Researcher: The target is glycerate kinase, with this sequence: MSKGTNNLAAKHCVIWYDHHEETPLDVLEDFVAWTKREHLRSYIEIGKMLHVTRNEAQRMLDLAALPDDVTIKRMKELMYAKD

The starting binder is a nanobody: QVQLVESGGGVVQPGRSLRLSCAASGFTFDDYRMGWYRQAPGKQRELVAYIFGVTGRIRYADSVKGRFTISRDNSKNTMYLQMNSLKPEDTAVYYCARKDFSGGLELYWGQGTQVTVSS

Co-folded model of the target and the binder:
């Protein structure tokens, strides 16, 4: 495959420029949407991915608890992962 | 293919209203956080408002709270920004955007629509 020419991003692909304060709830809601797109439905599996208990994962995915800073970082790592 | 097309910009006097539209294709709004951003001459692009696909929760920048209203019509795959009580400081190019985490900071923007509020 030739480099790059067949893999150009869509014209509308631009670096996200977020000058607004991002809250734990913002990250959590993005993460919930991400799990649905990835077809991840097991609280046990998600708990393992986030390094939290099954019950903590359930509460966060049900929007009944907010993630702490460590969990926020982990959620972003999972969502931003390449392949 | 994902496309976002903004429309509804123009030149208006202070105190007037405009409604911006963002027509989307290639994806469903209820799967993504969507937003409006703006960029004034010589300034960085800044958030105006978000709407979240999962809950429909909305956030506004403090500078527009009470004056602007974001909304969506999922049946038309279109997002709106109702801008009331416009001020000269609202002058900017307005962009709709889809936040996506595939491979990092990937975002989809339109070409933008110019809003000019001349006093």
């Amino acid at each position: 495959m030739s480099k790059g020419t067949n893999n150009l991003a869509a014209k509308h692909c631009v670096i996200w420029y977020d000058h607004h304060e991002e809250t734990p709830l913002d990250v959590l809601e993005d993460f919930v949407a991400w799990t649905k797109r990835e077809h991840l439905r097991s609280y046990i599996e998600i708990g393992k991915m986030l390094h939290v208990t099954r019950n903590e994962a359930q509460r966060m995915l049900d929007l009944a608890a907010l993630p702490d800073d460590v969990t926020i970082k982990r959620m972003k790592e999972l969502m931003y992962a390449k392949d | 293919q994902v496309q976002l097309v903004e429309s509804g910009g123009g030149v208006v006097q202070p105190g007037r209203s405009l409604r911006l539209s963002c027509a989307a294709s290639g994806f469903t709004f209820d799967d993504y956080r969507m937003g409006w951003y703006r960029q004034a001459p010589g300034k960085q692009r800044e958030l105006v408002a978000y709407i979240f696909g999962v809950t429909g929760r909305i956030r506004y920048a403090d500078s527009v709270k009470g004056r602007f209203t974001i909304s969506r019509d999922n049946s038309k795959n279109t997002m709106y920004l109702q801008m009331n009580s416009l001020k000269p400081e609202d002058t900017a190019v307005y962009y709709c955007a889809r936040k996506d985490f595939s491979g990092g900071l990937e975002l989809y923007w339109g070409q933008g629509t110019q809003v000019t509020v001349s006093s």

Where does it sit?

Modeller: Its site includes an acidic patch of target E22, D26, E29 and D30, along with W16, H20, V32, A33, R37, M79 and Y80. Numbering is sequential along each chain, not by an antibody scheme. All structures and changes in binding are computed predictions, unconfirmed by measurement.

Researcher: What does F101Y do in CDR3? The phenylalanine rests against target D30, M79 and Y80.

Modeller: The swap is predicted to be beneficial, making this design the incumbent, the one to build on and compare against. Y101 keeps that packing and hydrogen-bonds to target E22 and D30, so its hydroxyl probably suits the edge of the acidic patch. Elsewhere, binder E106 gains a hydrogen bond to target Y80, while binder R59 loses one to the target's E21 backbone.

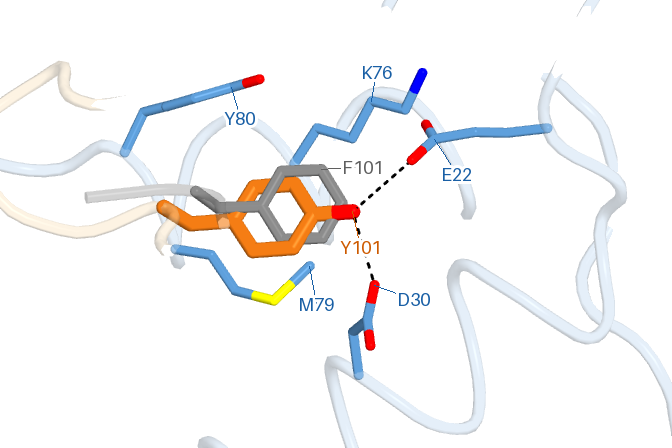
F101Y, with the old side chain gray, the new one orange, and target E22, D30, M79 and Y80 blue. These views use one predicted model apiece and draw its polar contacts as dashes; the text counts only contacts that most of the models share.

Researcher: And F52Y/S102G/G104P/E106K? In CDR2, F52 lies against target D26 and E29. In CDR3, S102 grazes target M79, G104 grazes Y80, and E106 hydrogen-bonds to Y80.

Modeller: This design is predicted to be strongly deleterious. No reliable bound arrangement emerges, so contacts cannot explain the loss or single out a swap.

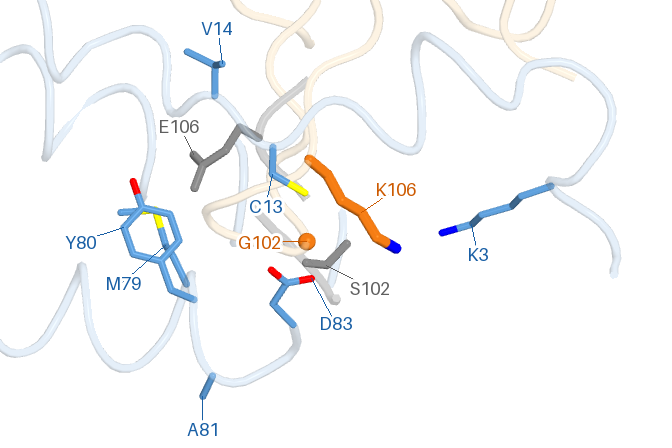
E106K and S102G, with target M79, Y80 and D83.

Researcher: What about R59K in CDR2, where the arginine forms a salt bridge with target D26?

Modeller: It is predicted to be neutral, and the incumbent stays. Lysine keeps the bridge, suggesting that either positive side chain serves. The pose moves, and binder K99 loses its salt bridge to target E22.

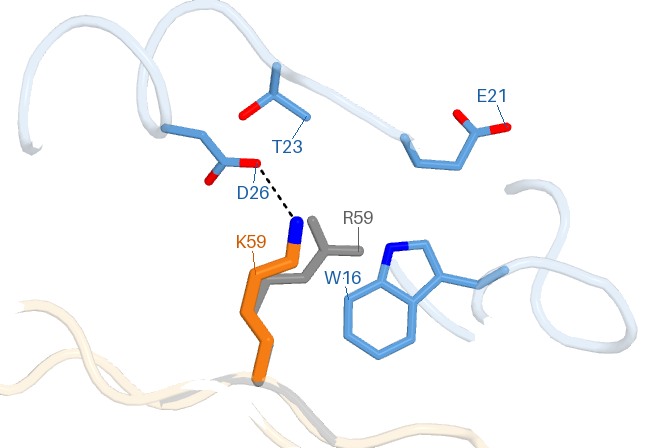
R59K near target E21 and D26, with the old binder overlaid on the new pose.

Researcher: How does D31G/G53S/R59K fare? D31 in CDR1 packs against target R37 and makes a backbone hydrogen bond to it. G53 in CDR2 has no stable contact, and R59 pairs with target D26.

Modeller: Together they are predicted to be beneficial, and all three carry forward. G31 keeps the backbone bond, which needs no side chain, S53 brushes target A33, and K59 keeps the bridge. In the altered pose, binder T55 gains a backbone hydrogen bond to target E29, and binder E106 loses its bond to Y80. Since R59K alone is neutral, the gain may involve the other swaps, but neither is isolated.

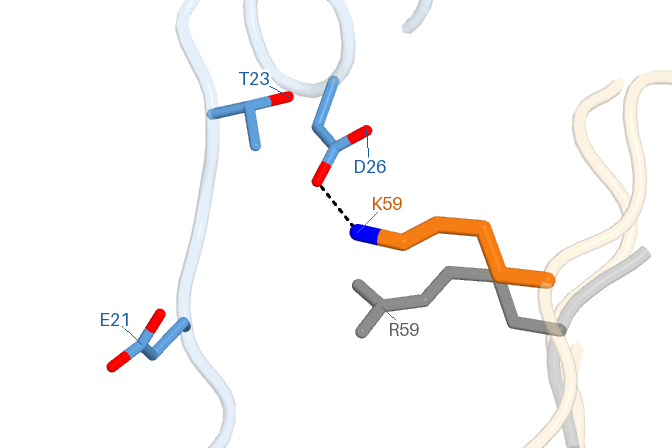
R59K, with target E21, T23 and D26.

Researcher: What of F29L/D30S/I58A/L105P? The binder's F29 and D30 in CDR1 and I58 in CDR2 make no lasting contact, while L105 in CDR3 just reaches target W16.

Modeller: This combination is predicted to be beneficial and becomes the incumbent. None of the new residues holds a steady contact, though the binder resettles and its V54 now packs against target E29. An effect on loop shape is possible, but the contacts leave the gain largely unexplained.

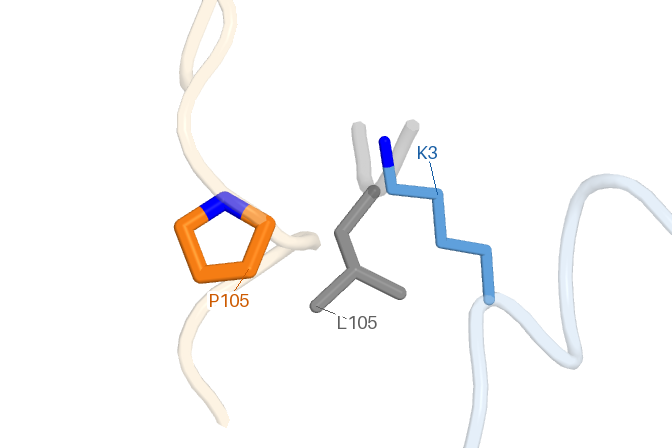
L105P and target K3, with the old binder overlaid on the new pose.

Researcher: And S53V/Y101F/G103P? S53 lightly touches target E29 and A33. Y101 hydrogen-bonds to target D30 and packs against D30, M79 and Y80, while G103 in CDR3 skims Y80.

Modeller: The set is predicted to be strongly deleterious. F101 keeps the packing but loses the hydrogen bond, and P103 still skims target Y80. The pose changes, with V53 against target A33, binder P105 against Y80, and binder S102 bonded to the target's A81 backbone. The missing hydroxyl may contribute, as may the stiffer proline or branched valine.

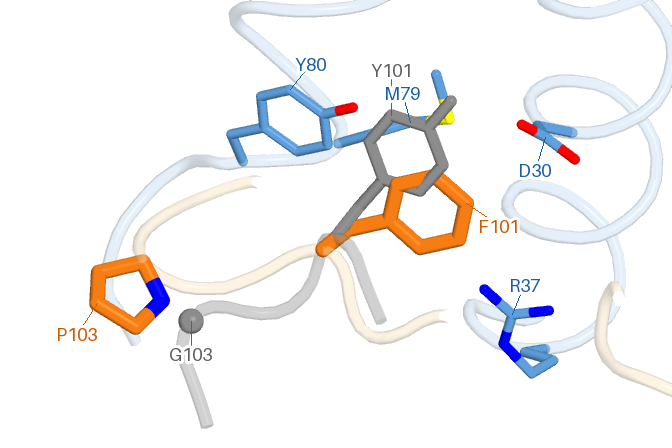
Y101F and G103P near target D30, M79 and Y80, with the old binder overlaid on the new pose.

Researcher: What about K59R/Y101F/G103P? The same CDR3 contacts are involved, and K59 bridges to target D26 and hydrogen-bonds to the E21 backbone.

Modeller: That is predicted to be deleterious. R59 preserves both interactions, P103 stays marginal, and the moved pose gives binder K99 salt bridges to target E22 and D30. F101 again lacks the bond to D30, a plausible cost, though the proline's effect cannot be separated from it.

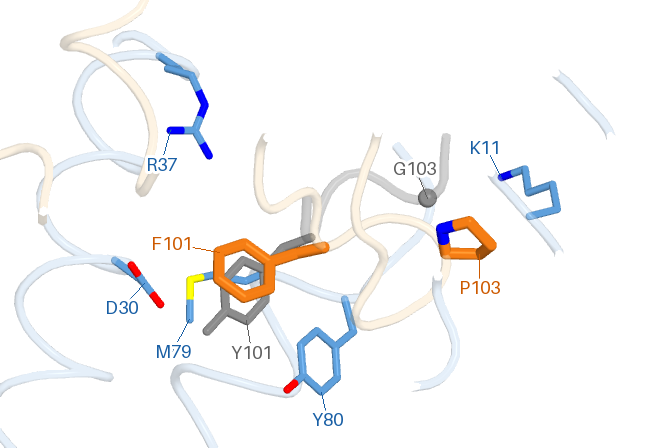
Y101F and G103P near target D30, R37 and Y80, with the old binder overlaid on the new pose.

Researcher: And F52Y/K59R/Y101F, which changes the ring lying on target D26 and E29 along with those two positions?

Modeller: It is predicted to be deleterious by a wide margin. The binder repositions, and Y52 keeps its packing while adding a hydrogen bond to target D26. However, R59 retains only the salt bridge, and F101 loses the bond to target D30. The new hydroxyl apparently does not compensate.

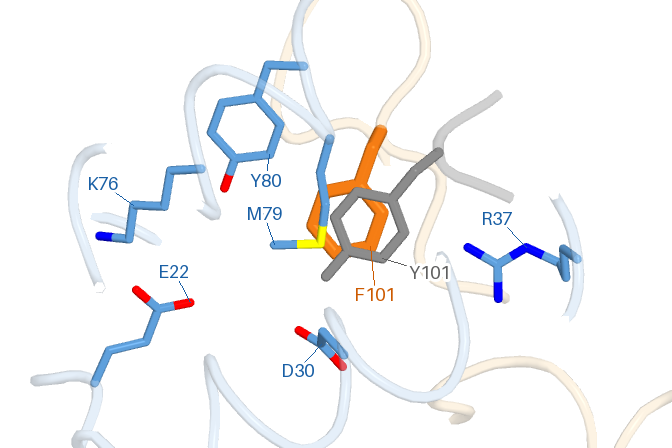
Y101F, with target E22, D30, M79 and Y80.

Researcher: What happens with T55Y/K99S/Y101K? T55 in CDR2 packs against target E29 and bonds to it through backbone and side chain. K99 in CDR3 grazes target D30, and Y101 spans D30, M79 and Y80.

Modeller: These swaps are predicted to be strongly deleterious. In a changed pose, Y55 lies against target L63, S99 has no stable partner, and K101 makes only a backbone hydrogen bond to target R37. Binder V54 also comes off target E29. Losing both the E29 bonds and the aromatic packing probably explains the drop.

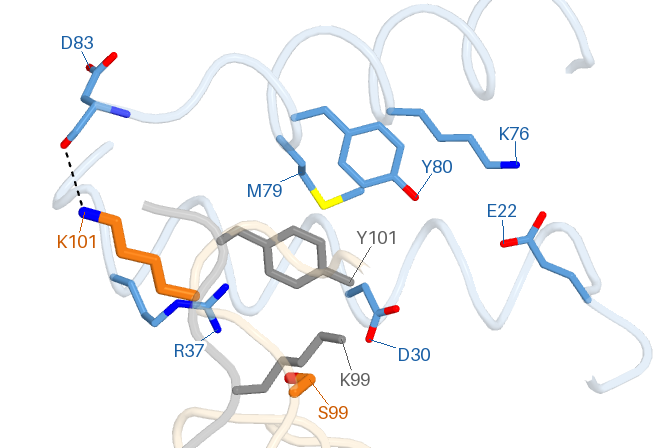
Y101K and K99S, with target D30, R37, M79 and Y80.

Researcher: How about R33S in CDR1? The arginine forms a salt bridge with target D30.

Modeller: This single swap is predicted to be strongly deleterious. Serine hydrogen-bonds to D30 but cannot offset its charge, which is the likely problem. The pose also shifts, putting binder D62 near the like-charged target E21. Binder F52 and K99 pick up contacts with target D30, apparently without replacing the arginine's contribution.

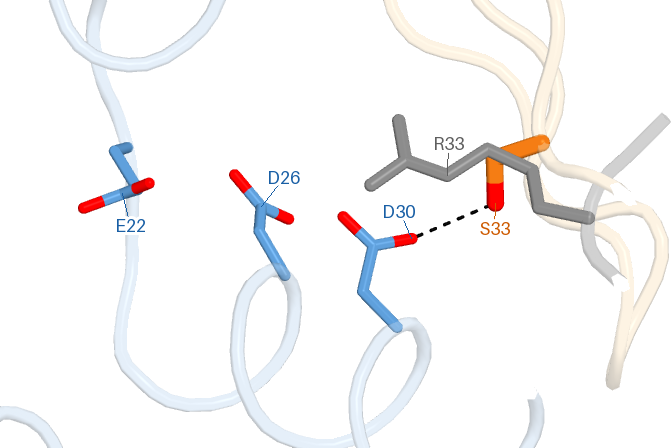
R33S, with target E22, D26 and D30.

Researcher: What does F52Y do alone, at the ring resting on target D26 and E29?

Modeller: It is predicted to be deleterious. Tyrosine retains the packing and hydrogen-bonds to D26, yet the pose moves. The contacts do not explain the loss. Perhaps accommodating the hydroxyl and stripping away its water costs more than the bond returns.

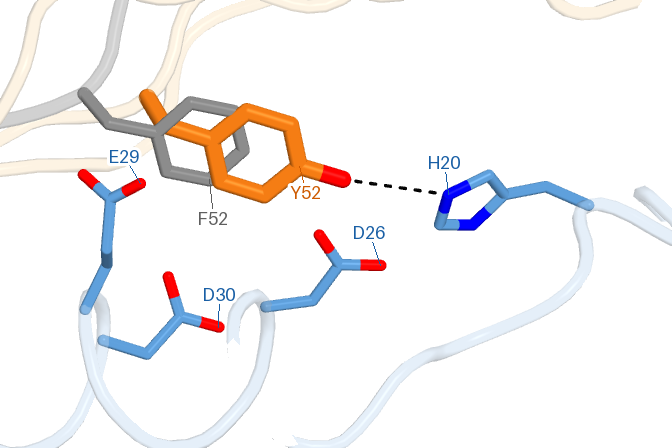
F52Y, with target H20, D26, E29 and D30.

Researcher: And S53T/R57N/G104D/P105L? S53 brushes target E29 and A33. R57 in CDR2 lies against target L25 and bridges to D26 and E29. G104 and P105 have no steady contacts.

Modeller: The design is predicted to be severely deleterious, and it yields no dependable pose. Removing a positive charge and adding a negative one could be unfavorable against this acidic site, but no individual swap can be blamed.

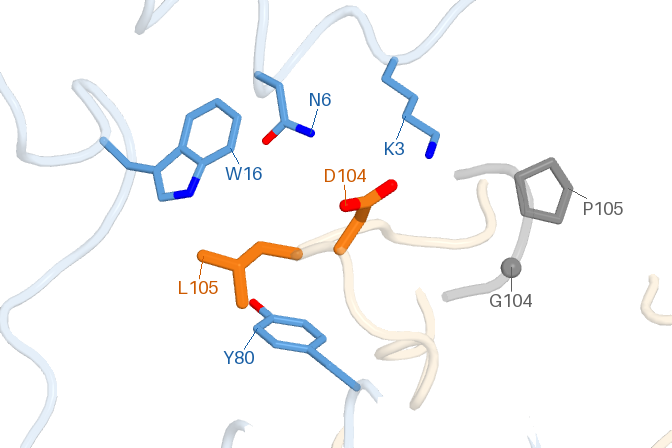
P105L and G104D near target W16 and Y80, with the variant overlaid on the earlier design's pose.

Researcher: What about V54N in CDR2? The valine nestles against target E29 and V32.

Modeller: Asparagine is predicted to be deleterious here. It only skims target V32, A33 and K36, and as the binder moves, its T55 loses the backbone bond to target E29. This stretch of helix seems to prefer a compact nonpolar partner to an amide.

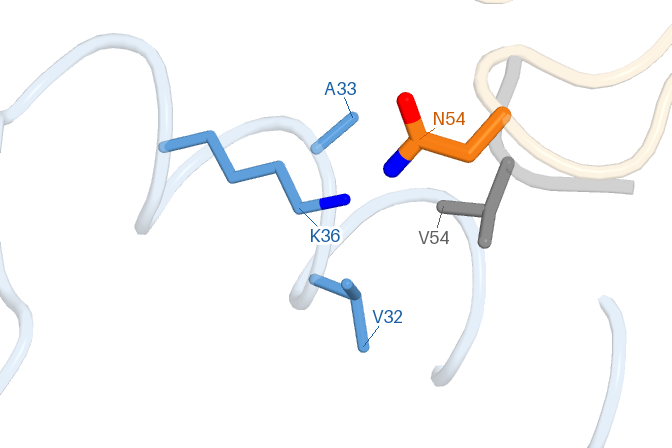
V54N near target V32, A33 and K36, with the old binder overlaid on the new pose.

Researcher: How does S30D/K59R/Y101F/P105G compare? S30 and P105 lack stable contacts, K59 engages target E21 and D26, and Y101 engages target D30, M79 and Y80.

Modeller: It is predicted to be strongly deleterious. In the shifted pose, binder D30 has no steady partner and G105 grazes target Y80. R59 keeps the lysine's interactions, packs against target H20 and D26, and hydrogen-bonds to H20. F101 loses the bond to target D30. Every design restoring F101 falls behind, which fits a useful hydroxyl, although each carries other swaps.

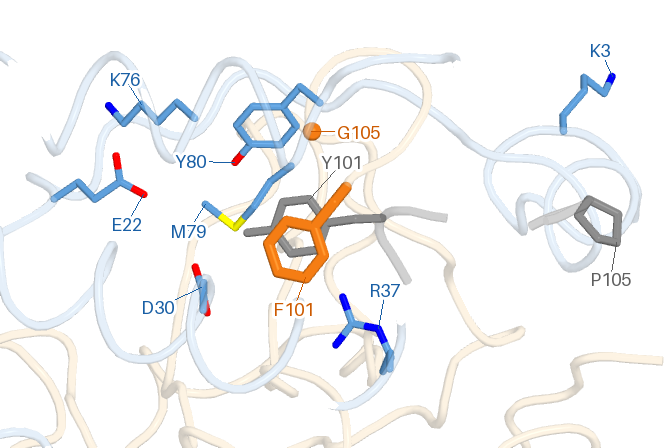
Y101F and P105G, with target D30, M79 and Y80.

Researcher: And F52N, again at the ring against target D26 and E29?

Modeller: The swap is predicted to be strongly deleterious. N52 still packs against E29 but trades its packing on D26 for a hydrogen bond. The pose adjusts, so binder R33 and Y50 also engage D26, while binder K59 loses its bond to target E21. Taken with F52Y, this suggests that a plain nonpolar ring serves better here than a hydrogen-bond donor.

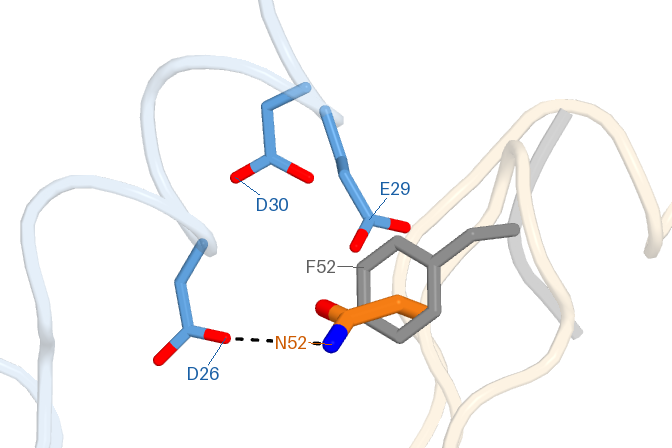
F52N, with target D26, E29 and D30.

Researcher: What about S102M? The serine makes glancing contact with target M79, Y80, K82 and D83.

Modeller: Methionine is predicted to be neutral and is not kept. Despite some movement of the binder, it only brushes M79 and Y80, so the larger side chain probably buries little extra surface.

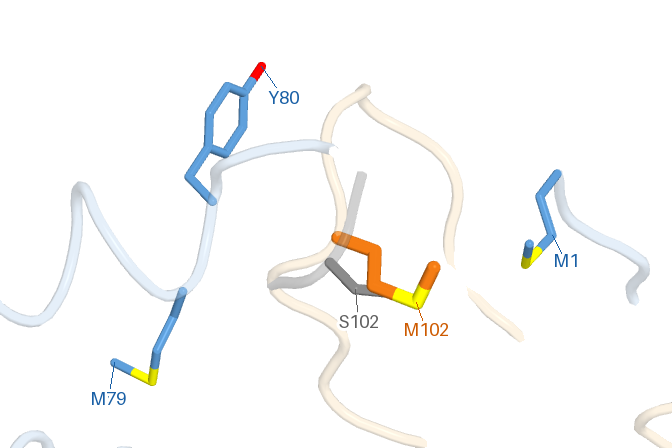
S102M near target M79 and Y80, with the old binder overlaid on the new pose.

Researcher: And Y50L in CDR2? The tyrosine lies against target W16 in the starting design but has no stable contact in the incumbent.

Modeller: This is predicted to be beneficial, giving a new incumbent. L50 packs against target H20, and the pose shifts so that binder Y108 meets target K11. The smaller hydrophobic side chain may let the surfaces fit more closely.

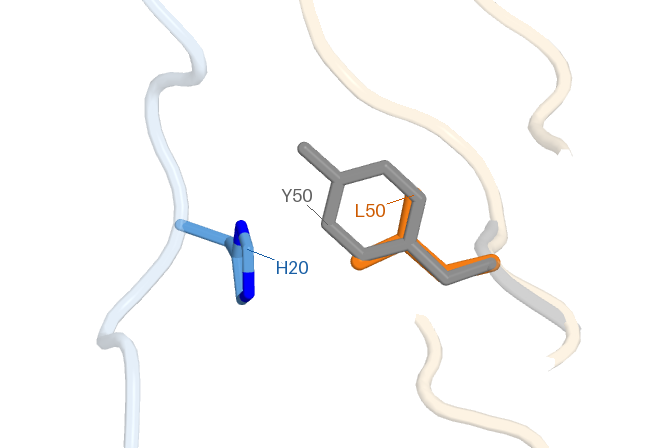
Y50L and target H20, with the old binder overlaid on the new pose.

Researcher: Which design comes out best overall?

Modeller: The one carrying F29L/D30S/D31G/Y50L/G53S/I58A/R59K/F101Y/L105P. Together these swaps are predicted to be strongly beneficial relative to the start, and the interface is modelled with confidence.

Its sequence is: QVQLVESGGGVVQPGRSLRLSCAASGFTLSGYRMGWYRQAPGKQRELVALIFSVTGRAKYADSVKGRFTISRDNSKNTMYLQMNSLKPEDTAVYYCARKDYSGGPELYWGQGTQVTVSS

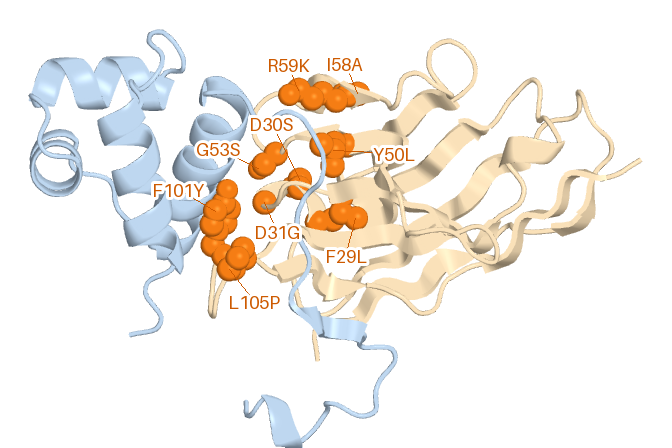
The final complex, with the target pale blue, the binder pale orange, and side chains that differ from the start as orange spheres.

Researcher: What does this target want from a binder?

Modeller: The predictions favor positive side chains facing the acidic patch: binder R33 at target E22 and D30, R57 at D26 and E29, and lysine or arginine at position 59 for D26. Only at position 33 is the loss of charge examined alone.

Around those charges, they favor binder F52 on target D26 and E29, V54 on E29 and V32, and L50 on H20, all nonpolar side chains. Binder position 101 prefers tyrosine, which combines packing on target M79 and Y80 with a hydrogen bond to D30. The modelled interface also uses binder T55 to bond to target E29, G31 and Y32 to hold R37, and L107 to cover W16.

They disfavor serine at binder position 33, asparagine at 52 or 54, tyrosine at 52, and combinations that remove R57 or Y101. An added hydrogen bond is no guarantee, since the same phenylalanine-to-tyrosine swap is predicted to help at 101 and hurt at 52.